Redesigning a nanobody against a Nocardia Sel1 repeat family protein

The target, a Sel1 repeat family protein from Nocardia (possibly one domain of it): MAGTGEANRPLAERYPGTEPVGWRGVTVHPMYSQRLGAEPTVVRLSLRAAAPPSGLLGLGIGLSVIDGYVMLRGSRLPGVDVWSDALAEGIDLRLSGTGPAAAYTLTPVWMTAAGAVESWTGNYGLVIERGTGATMVLRCSTGVGEPDFGELVVAVTATVDAAGDQDRFRSALYHLGVEAHTRGDLDQARRLWRQAADLGHAGAAYDLGVVGYRTHEFDEVQRWWRMAAEQGDSRAMAGLAEVLERRGDSEAARRWRAQAQDG

The starting nanobody, numbered sequentially along the chain: EVQLQASGGGLVQPGGSLRLSCAASGITLSEYMMSWYRQAPGKQREVVATITARGSPLYQDSVEGRFTISRDMAKNTVYLQMNSLKPEDTAVYFCNARDAFLAEVQYWGQGTQVTVSS

The two are predicted to dock like this:
Amino acid sequence: MAGTGEANRPLAERYPGTEPVGWRGVTVHPMYSQRLGAEPTVVRLSLRAAAPPSGLLGLGIGLSVIDGYVMLRGSRLPGVDVWSDALAEGIDLRLSGTGPAAAYTLTPVWMTAAGAVESWTGNYGLVIERGTGATMVLRCSTGVGEPDFGELVVAVTATVDAAGDQDRFRSALYHLGVEAHTRGDLDQARRLWRQAADLGHAGAAYDLGVVGYRTHEFDEVQRWWRMAAEQGDSRAMAGLAEVLERRGDSEAARRWRAQAQDG
Amino acid sequence: EVQLQASGGGLVQPGGSLRLSCAASGITLSEYMMSWYRQAPGKQREVVATITARGSPLYQDSVEGRFTISRDMAKNTVYLQMNSLKPEDTAVYFCNARDAFLAEVQYWGQGTQVTVSS
């Protein structure tokens, strides 16, 4: 693909499929890709640096999952965008594969002054570097202007969600949510519980359902209690049965109620 | 159901001030990027100010220093304080909520007219 005339084309038009290109002595990738195994993987994204082109309303990382999903607020999604303010705090995303070719990709995304979310265009790309330990560093150029791989720098660490360390982390998030709830800061309690639940904490999902039930948010309650019930929380099984019956799905309600009694 | 209720528009003289409000229901402001857009006659809709899910504001160059976007988490309401208004600020103003993680998921409020005229 690279030829004499291609030196003037935007990088997005130069990538051969998903393969990198050379640019001024540097290997530039159209995306960062990693395989997903059978076990869930927690991907942590954190901001190292940002120097966005002027005029952008947003700068971030688009995550896509191939033959799998990412958990967000109790839903299984094919992808999410993570913007620089969330990256600055650091964010953990729980990914699962559903087949042998499962993978996730990361690319820069940006929001124009007109409010359009863009990716895959112009001089976008990534320079991929190894950081300390298992961390990878993605130096990203947006599609705006000349290539500049200092515009967004993100650290990526992926950990298979095995028993132990991830259990302690999501338990800590849950506990912080309980403390916030005790202080009356319901907004923070819900935020922390949503993070813990998306990382696999059944108790947080149950408590989110309790809060949502009080405010009649039954679509959300059903999603949270289904998540907790699928992880064996018998309180959530009973609660899910009640919500399903209220919504007219008596057959599903009976099945969950029976399972709650067996557990 | 998500609903965005924008209010606060009106007629004001150049140099005057207005405060727009956008009361949200069905969403939590900590999970949405909230924006004010405007559309002047014969022009395309453009973003004026935005506040991220984590509270970081951003402004169009033409309004920076004159407009302030803010939010009240307890009231689930977003505000646009517009000072030093100019005739070129005349437009219908719209509140927009965009999911912080799902860029295609967004909601619009009804417009509120702002007119700056002598």

All structures and outcomes here come from computation, not experiment.

Does T50->A + F101->Y help or hurt the starting design? Prediction: It helps. In the binder's CDR2, position 50 only grazes the target's L57 with either side chain. In CDR3, F101 lies against the target's hydrophobic L72, V80, V82 and I91, with a backbone hydrogen bond to D81. Tyrosine keeps the aromatic ring and all of this except the V82 contact. Elsewhere, the binder's M33 reaches L57, and its framework V47 gains a backbone hydrogen bond to the target's A113. Neither replacement can take sole credit, and both are carried forward.

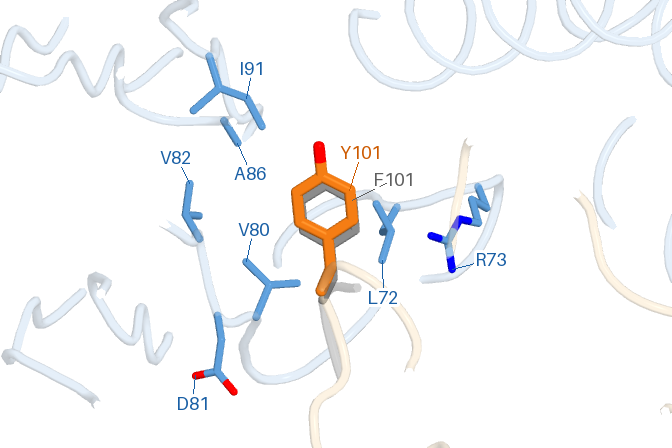
F101->Y beside the target's L72, V80, D81 and I91, with the old side chain gray, the new one orange and target residues blue. The close-ups each come from a single predicted structure, whose polar contacts are dashed; only those that persist from model to model count as bonds in the text.

Is complex formation favoured or disfavoured by S30->R + E31->Y + R54->Y? Prediction: Strongly disfavoured. In the best design so far, S30 of CDR1 brushes the target's R191, E31 touches R73 and forms a salt bridge with R194, and R54 of CDR2 pairs with E89. The variant has no reliable modelled pose. Tyrosines cannot make those salt bridges, and an arginine near R191 may add repulsion.

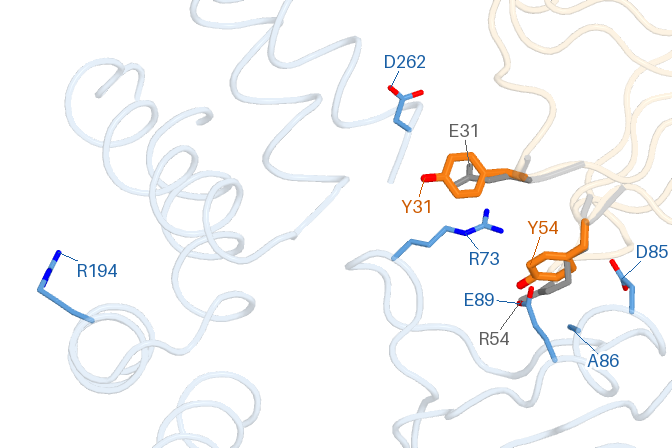
R54->Y and E31->Y, with the target's R73, D85, E89 and R194.

What does M33->Y + S35->I + T52->I do to binding? Prediction: Binding becomes much weaker. In CDR1, M33 rests on the target's L57, while S35 has no lasting contact. In CDR2, T52 hydrogen bonds to the target's D85. No convincing complex emerges, so any explanation is tentative: isoleucine cannot supply that bond, and a rigid tyrosine may not fit where flexible methionine does.

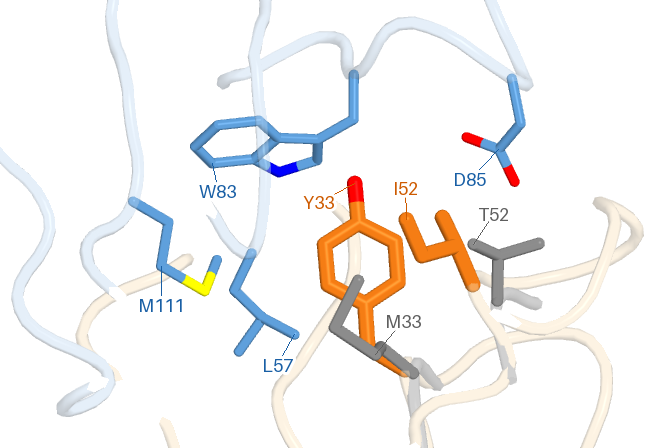
M33->Y and T52->I laid onto the earlier design's pose, near the target's L57, W83, D85 and M111.

Does S30->N + R54->S help or hurt? Prediction: It hurts badly. The binder's N30 skims the target's R191 just as serine does. The larger change is at 54, where arginine lies along the target's D85, A86 and E89. Serine hydrogen bonds to D85 but gives up A86 and the salt bridge with E89. The new bonds apparently cannot make up for a long, positive side chain on this acidic patch.

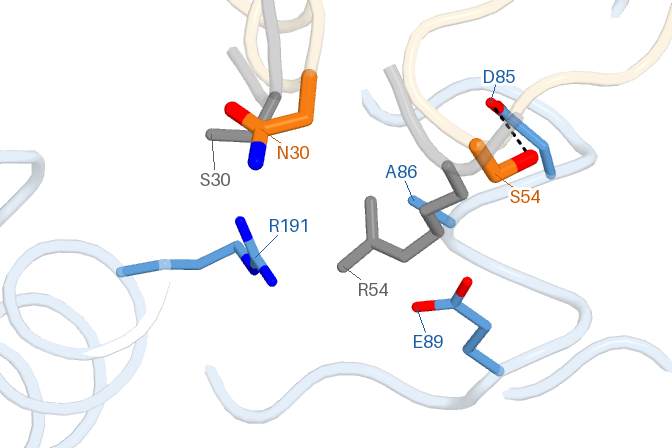
R54->S and S30->N, with the target's D85, A86, E89 and R191.

Is the complex favoured or disfavoured by S56->T? Prediction: Neither; it fares about the same. The binder's S56, in CDR2, only just reaches the target's D85. Threonine keeps the hydroxyl and makes a hydrogen bond there, while framework Y37 gains contact with the target's G115. The extra contacts bring no clear benefit, and the replacement is not kept.

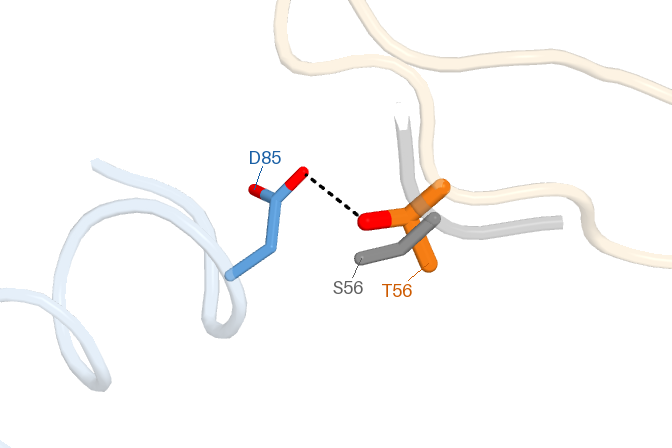
S56->T beside the target's D85.

What consequence does M33->I + A53->Y have for binding? Prediction: Binding becomes far weaker. Before the change, the binder's M33 leans on the target's L57, and A53 in CDR2 sits at the edge of D85. Afterwards, the binder cannot be placed with confidence. Branched isoleucine may fit poorly, or tyrosine may crowd the loop against D85, but the two effects cannot be separated.

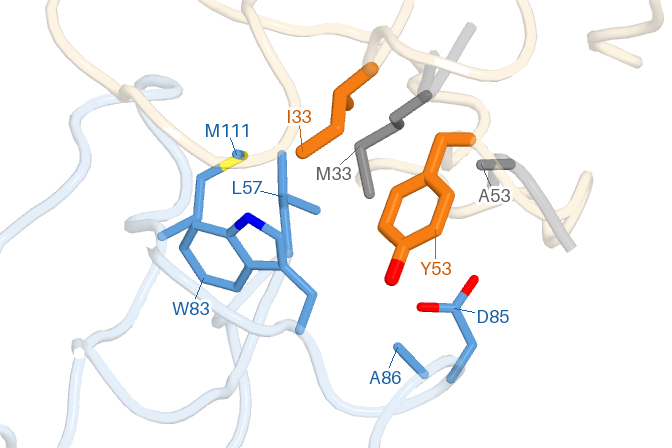
M33->I and A53->Y, with the target's L57, W83, D85 and M111.

Does S30->N + R98->V + D99->V help or hurt? Prediction: It hurts greatly. The binder's S30 has little contact to lose, but the two CDR3 residues have more. R98 lies on the target's M111 and hydrogen bonds to the backbone of G115, and D99 forms a salt bridge with R73. Short, nonpolar valines can make neither polar interaction, which may be why no dependable pose is found.

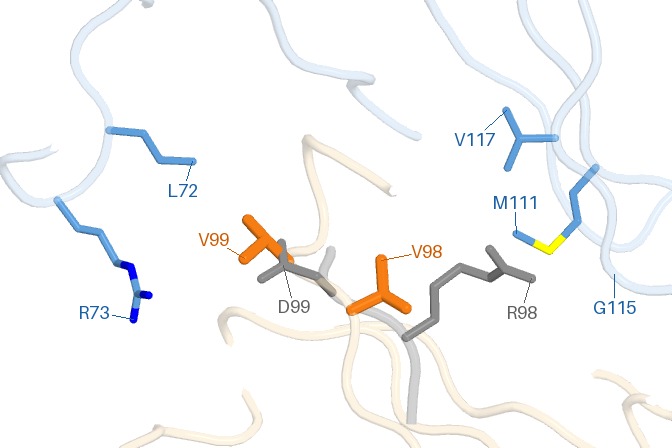
R98->V and D99->V, with the target's R73, M111, G115 and V117.

Is complex formation favoured or disfavoured by R54->F? Prediction: Heavily disfavoured. Like arginine, phenylalanine covers the target's D85, A86 and E89. It even reaches R191, and the binder's A50 settles against L57. What disappears is the salt bridge with E89. This lone replacement shows that position 54 matters in its own right, and suggests that bulk cannot substitute for charge there.

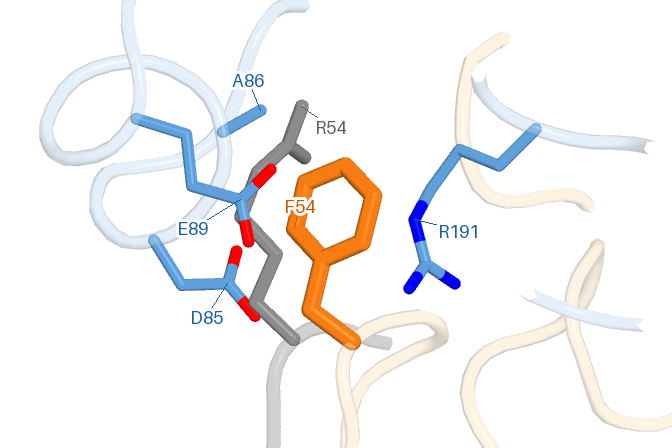
R54->F among the target's D85, A86, E89 and R191.

How does T52->H + S56->Q + A103->S affect binding? Prediction: Binding becomes stronger. The binder's H52 trades threonine's hydrogen bond with the target's D85 for one to the backbone of L57, while its ring lies against W83 and D85. Q56 lightly touches S84 and D85. In CDR3, S103 keeps alanine's contact with the target's V117 and adds a hydrogen bond to D81.

Nearby, the binder's Y37 meets G115 and R54 gains a backbone hydrogen bond to D85, although M33 leaves L57 and A100 loses its backbone bond to W83. Adding polar bonds while preserving close packing plausibly explains the gain, but no one replacement is isolated. All three are carried forward.

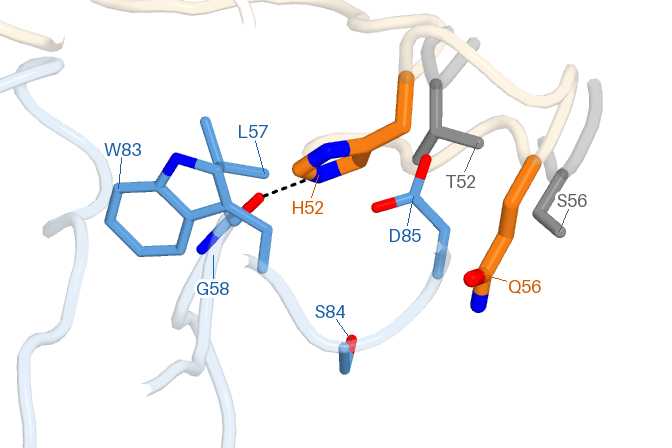
T52->H and S56->Q, with the target's L57, W83, S84 and D85.

Does A53->L + R54->I help or hurt? Prediction: It hurts a great deal. The binder's L53 sits closer against the target's D85 than alanine does and makes a backbone hydrogen bond to it. But I54 touches only A88, abandoning arginine's hold on D85, A86 and E89. The binder also loses E31's salt bridge, by now with the target's R73, along with the contacts of Y37 with G115 and H52 with W83. New hydrophobic contacts with the target's L57 and V82 seem a poor exchange for the charge pairs.

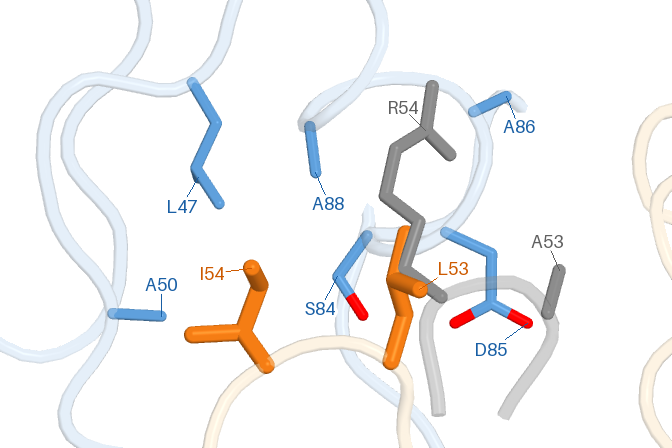
R54->I and A53->L, with the old binder laid onto the new pose, near the target's D85, A86 and A88.

Is the complex favoured or disfavoured by A100->H? Prediction: Strongly disfavoured. In CDR3, A100 makes only glancing contact with the target's D81 and W83. Histidine presses against W83, makes a backbone hydrogen bond to it, and also bonds to D85. However, the binder's E31 loses its salt bridge with R73, and S103 comes away from V117. The larger residue may win its local contacts by displacing other parts of the interface.

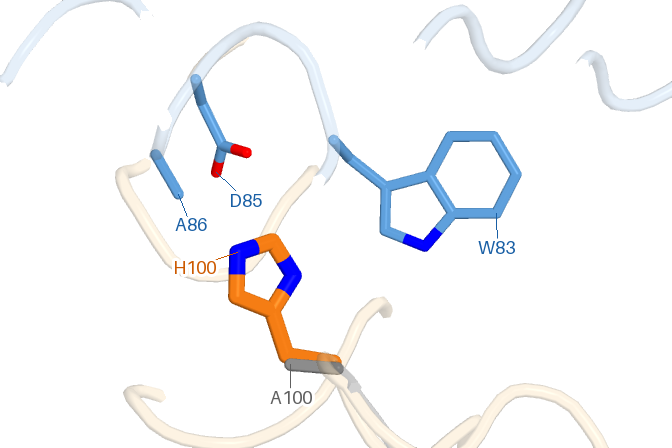
A100->H beside the target's W83, D85 and A86.

What does T28->L + R98->N + L102->Y do to binding? Prediction: Binding becomes much weaker. The binder's T28, in CDR1, has no consistent contact. In CDR3, R98 spans the target's M111 and G115, and L102 rests on L77. The variant yields no trustworthy pose. Asparagine may be too short to stand in for arginine, and tyrosine may be too large for the leucine's place.

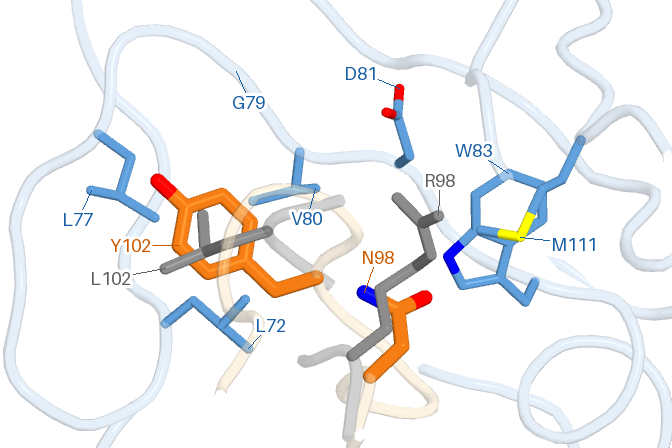
L102->Y and R98->N, with the target's L72, L77, W83 and M111.

Does S30->R + Y101->R help or hurt? Prediction: It hurts severely. The binder's Y101 normally nestles against the target's L72, V80 and I91, and S30 just reaches R191. With both replaced, the position of the binder is uncertain. One arginine would bring charge to a hydrophobic patch and the other would approach a like charge, so either could be responsible.

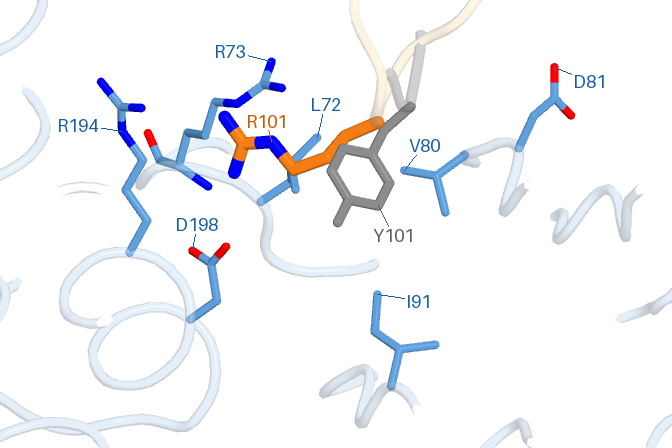
Y101->R laid onto the earlier design's pose, near the target's L72, V80, D81 and I91.

Is complex formation favoured or disfavoured by A50->T? Prediction: Favoured. The binder's A50 makes no steady contact in the best design so far, whereas the restored threonine brushes the target's L57 and M111. The binder's M33 gains contact with W83, and R98 shifts from M111 to V117. Threonine may fill a little space and settle its neighbours, though such light contacts do not fully explain the gain. The replacement is kept. It also hints that the earlier benefit of T50->A + F101->Y came from the tyrosine, although the surrounding residues have since changed.

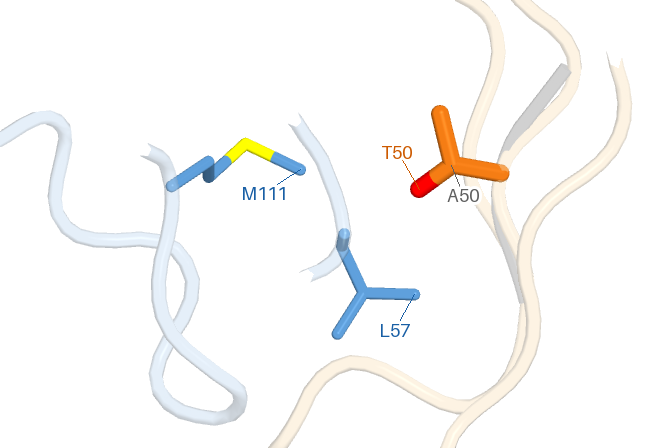
A50->T, with the old binder laid onto the new pose, beside the target's L57 and M111.

The best design overall carries T52->H + S56->Q + F101->Y + A103->S relative to the start. It is predicted to bind far better, with a confidently modelled interface.

Its sequence: EVQLQASGGGLVQPGGSLRLSCAASGITLSEYMMSWYRQAPGKQREVVATIHARGQPLYQDSVEGRFTISRDMAKNTVYLQMNSLKPEDTAVYFCNARDAYLSEVQYWGQGTQVTVSS

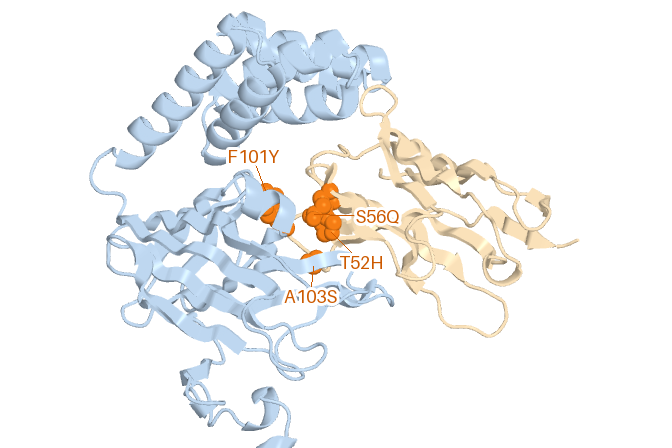
The whole final complex, with the target pale blue, the binder pale orange and side chains that differ from the start as orange spheres.

For this target, the predictions favour hydrophobic packing flanked by matched charges. In CDR3, they favour an aromatic residue at 101 against the target's L72, V80 and I91, with leucine at 102 on L77. The best supported charged residue is the binder's R54, opposite the target's E89: every variant that replaces it fares far worse. The best design also keeps E31 and D99 paired with the target's R73, and R98 reaching G115 and V117, though these are only ever changed alongside other residues.

Around this core, the models favour threonine at 50 and the combination of H52, Q56 and S103, whose polar groups bond to the target's L57 backbone, S84 and D81 respectively. The binder's M33, V47 and L58 supply nonpolar packing over the target's W83, M111, A113 and L57. Alanine looks the safer choice at 100 and, less certainly, at 53. The predictions argue against trading salt bridges for hydrophobic bulk, putting charge into the hydrophobic patch, or enlarging a side chain for local contacts at the expense of the rest of the interface.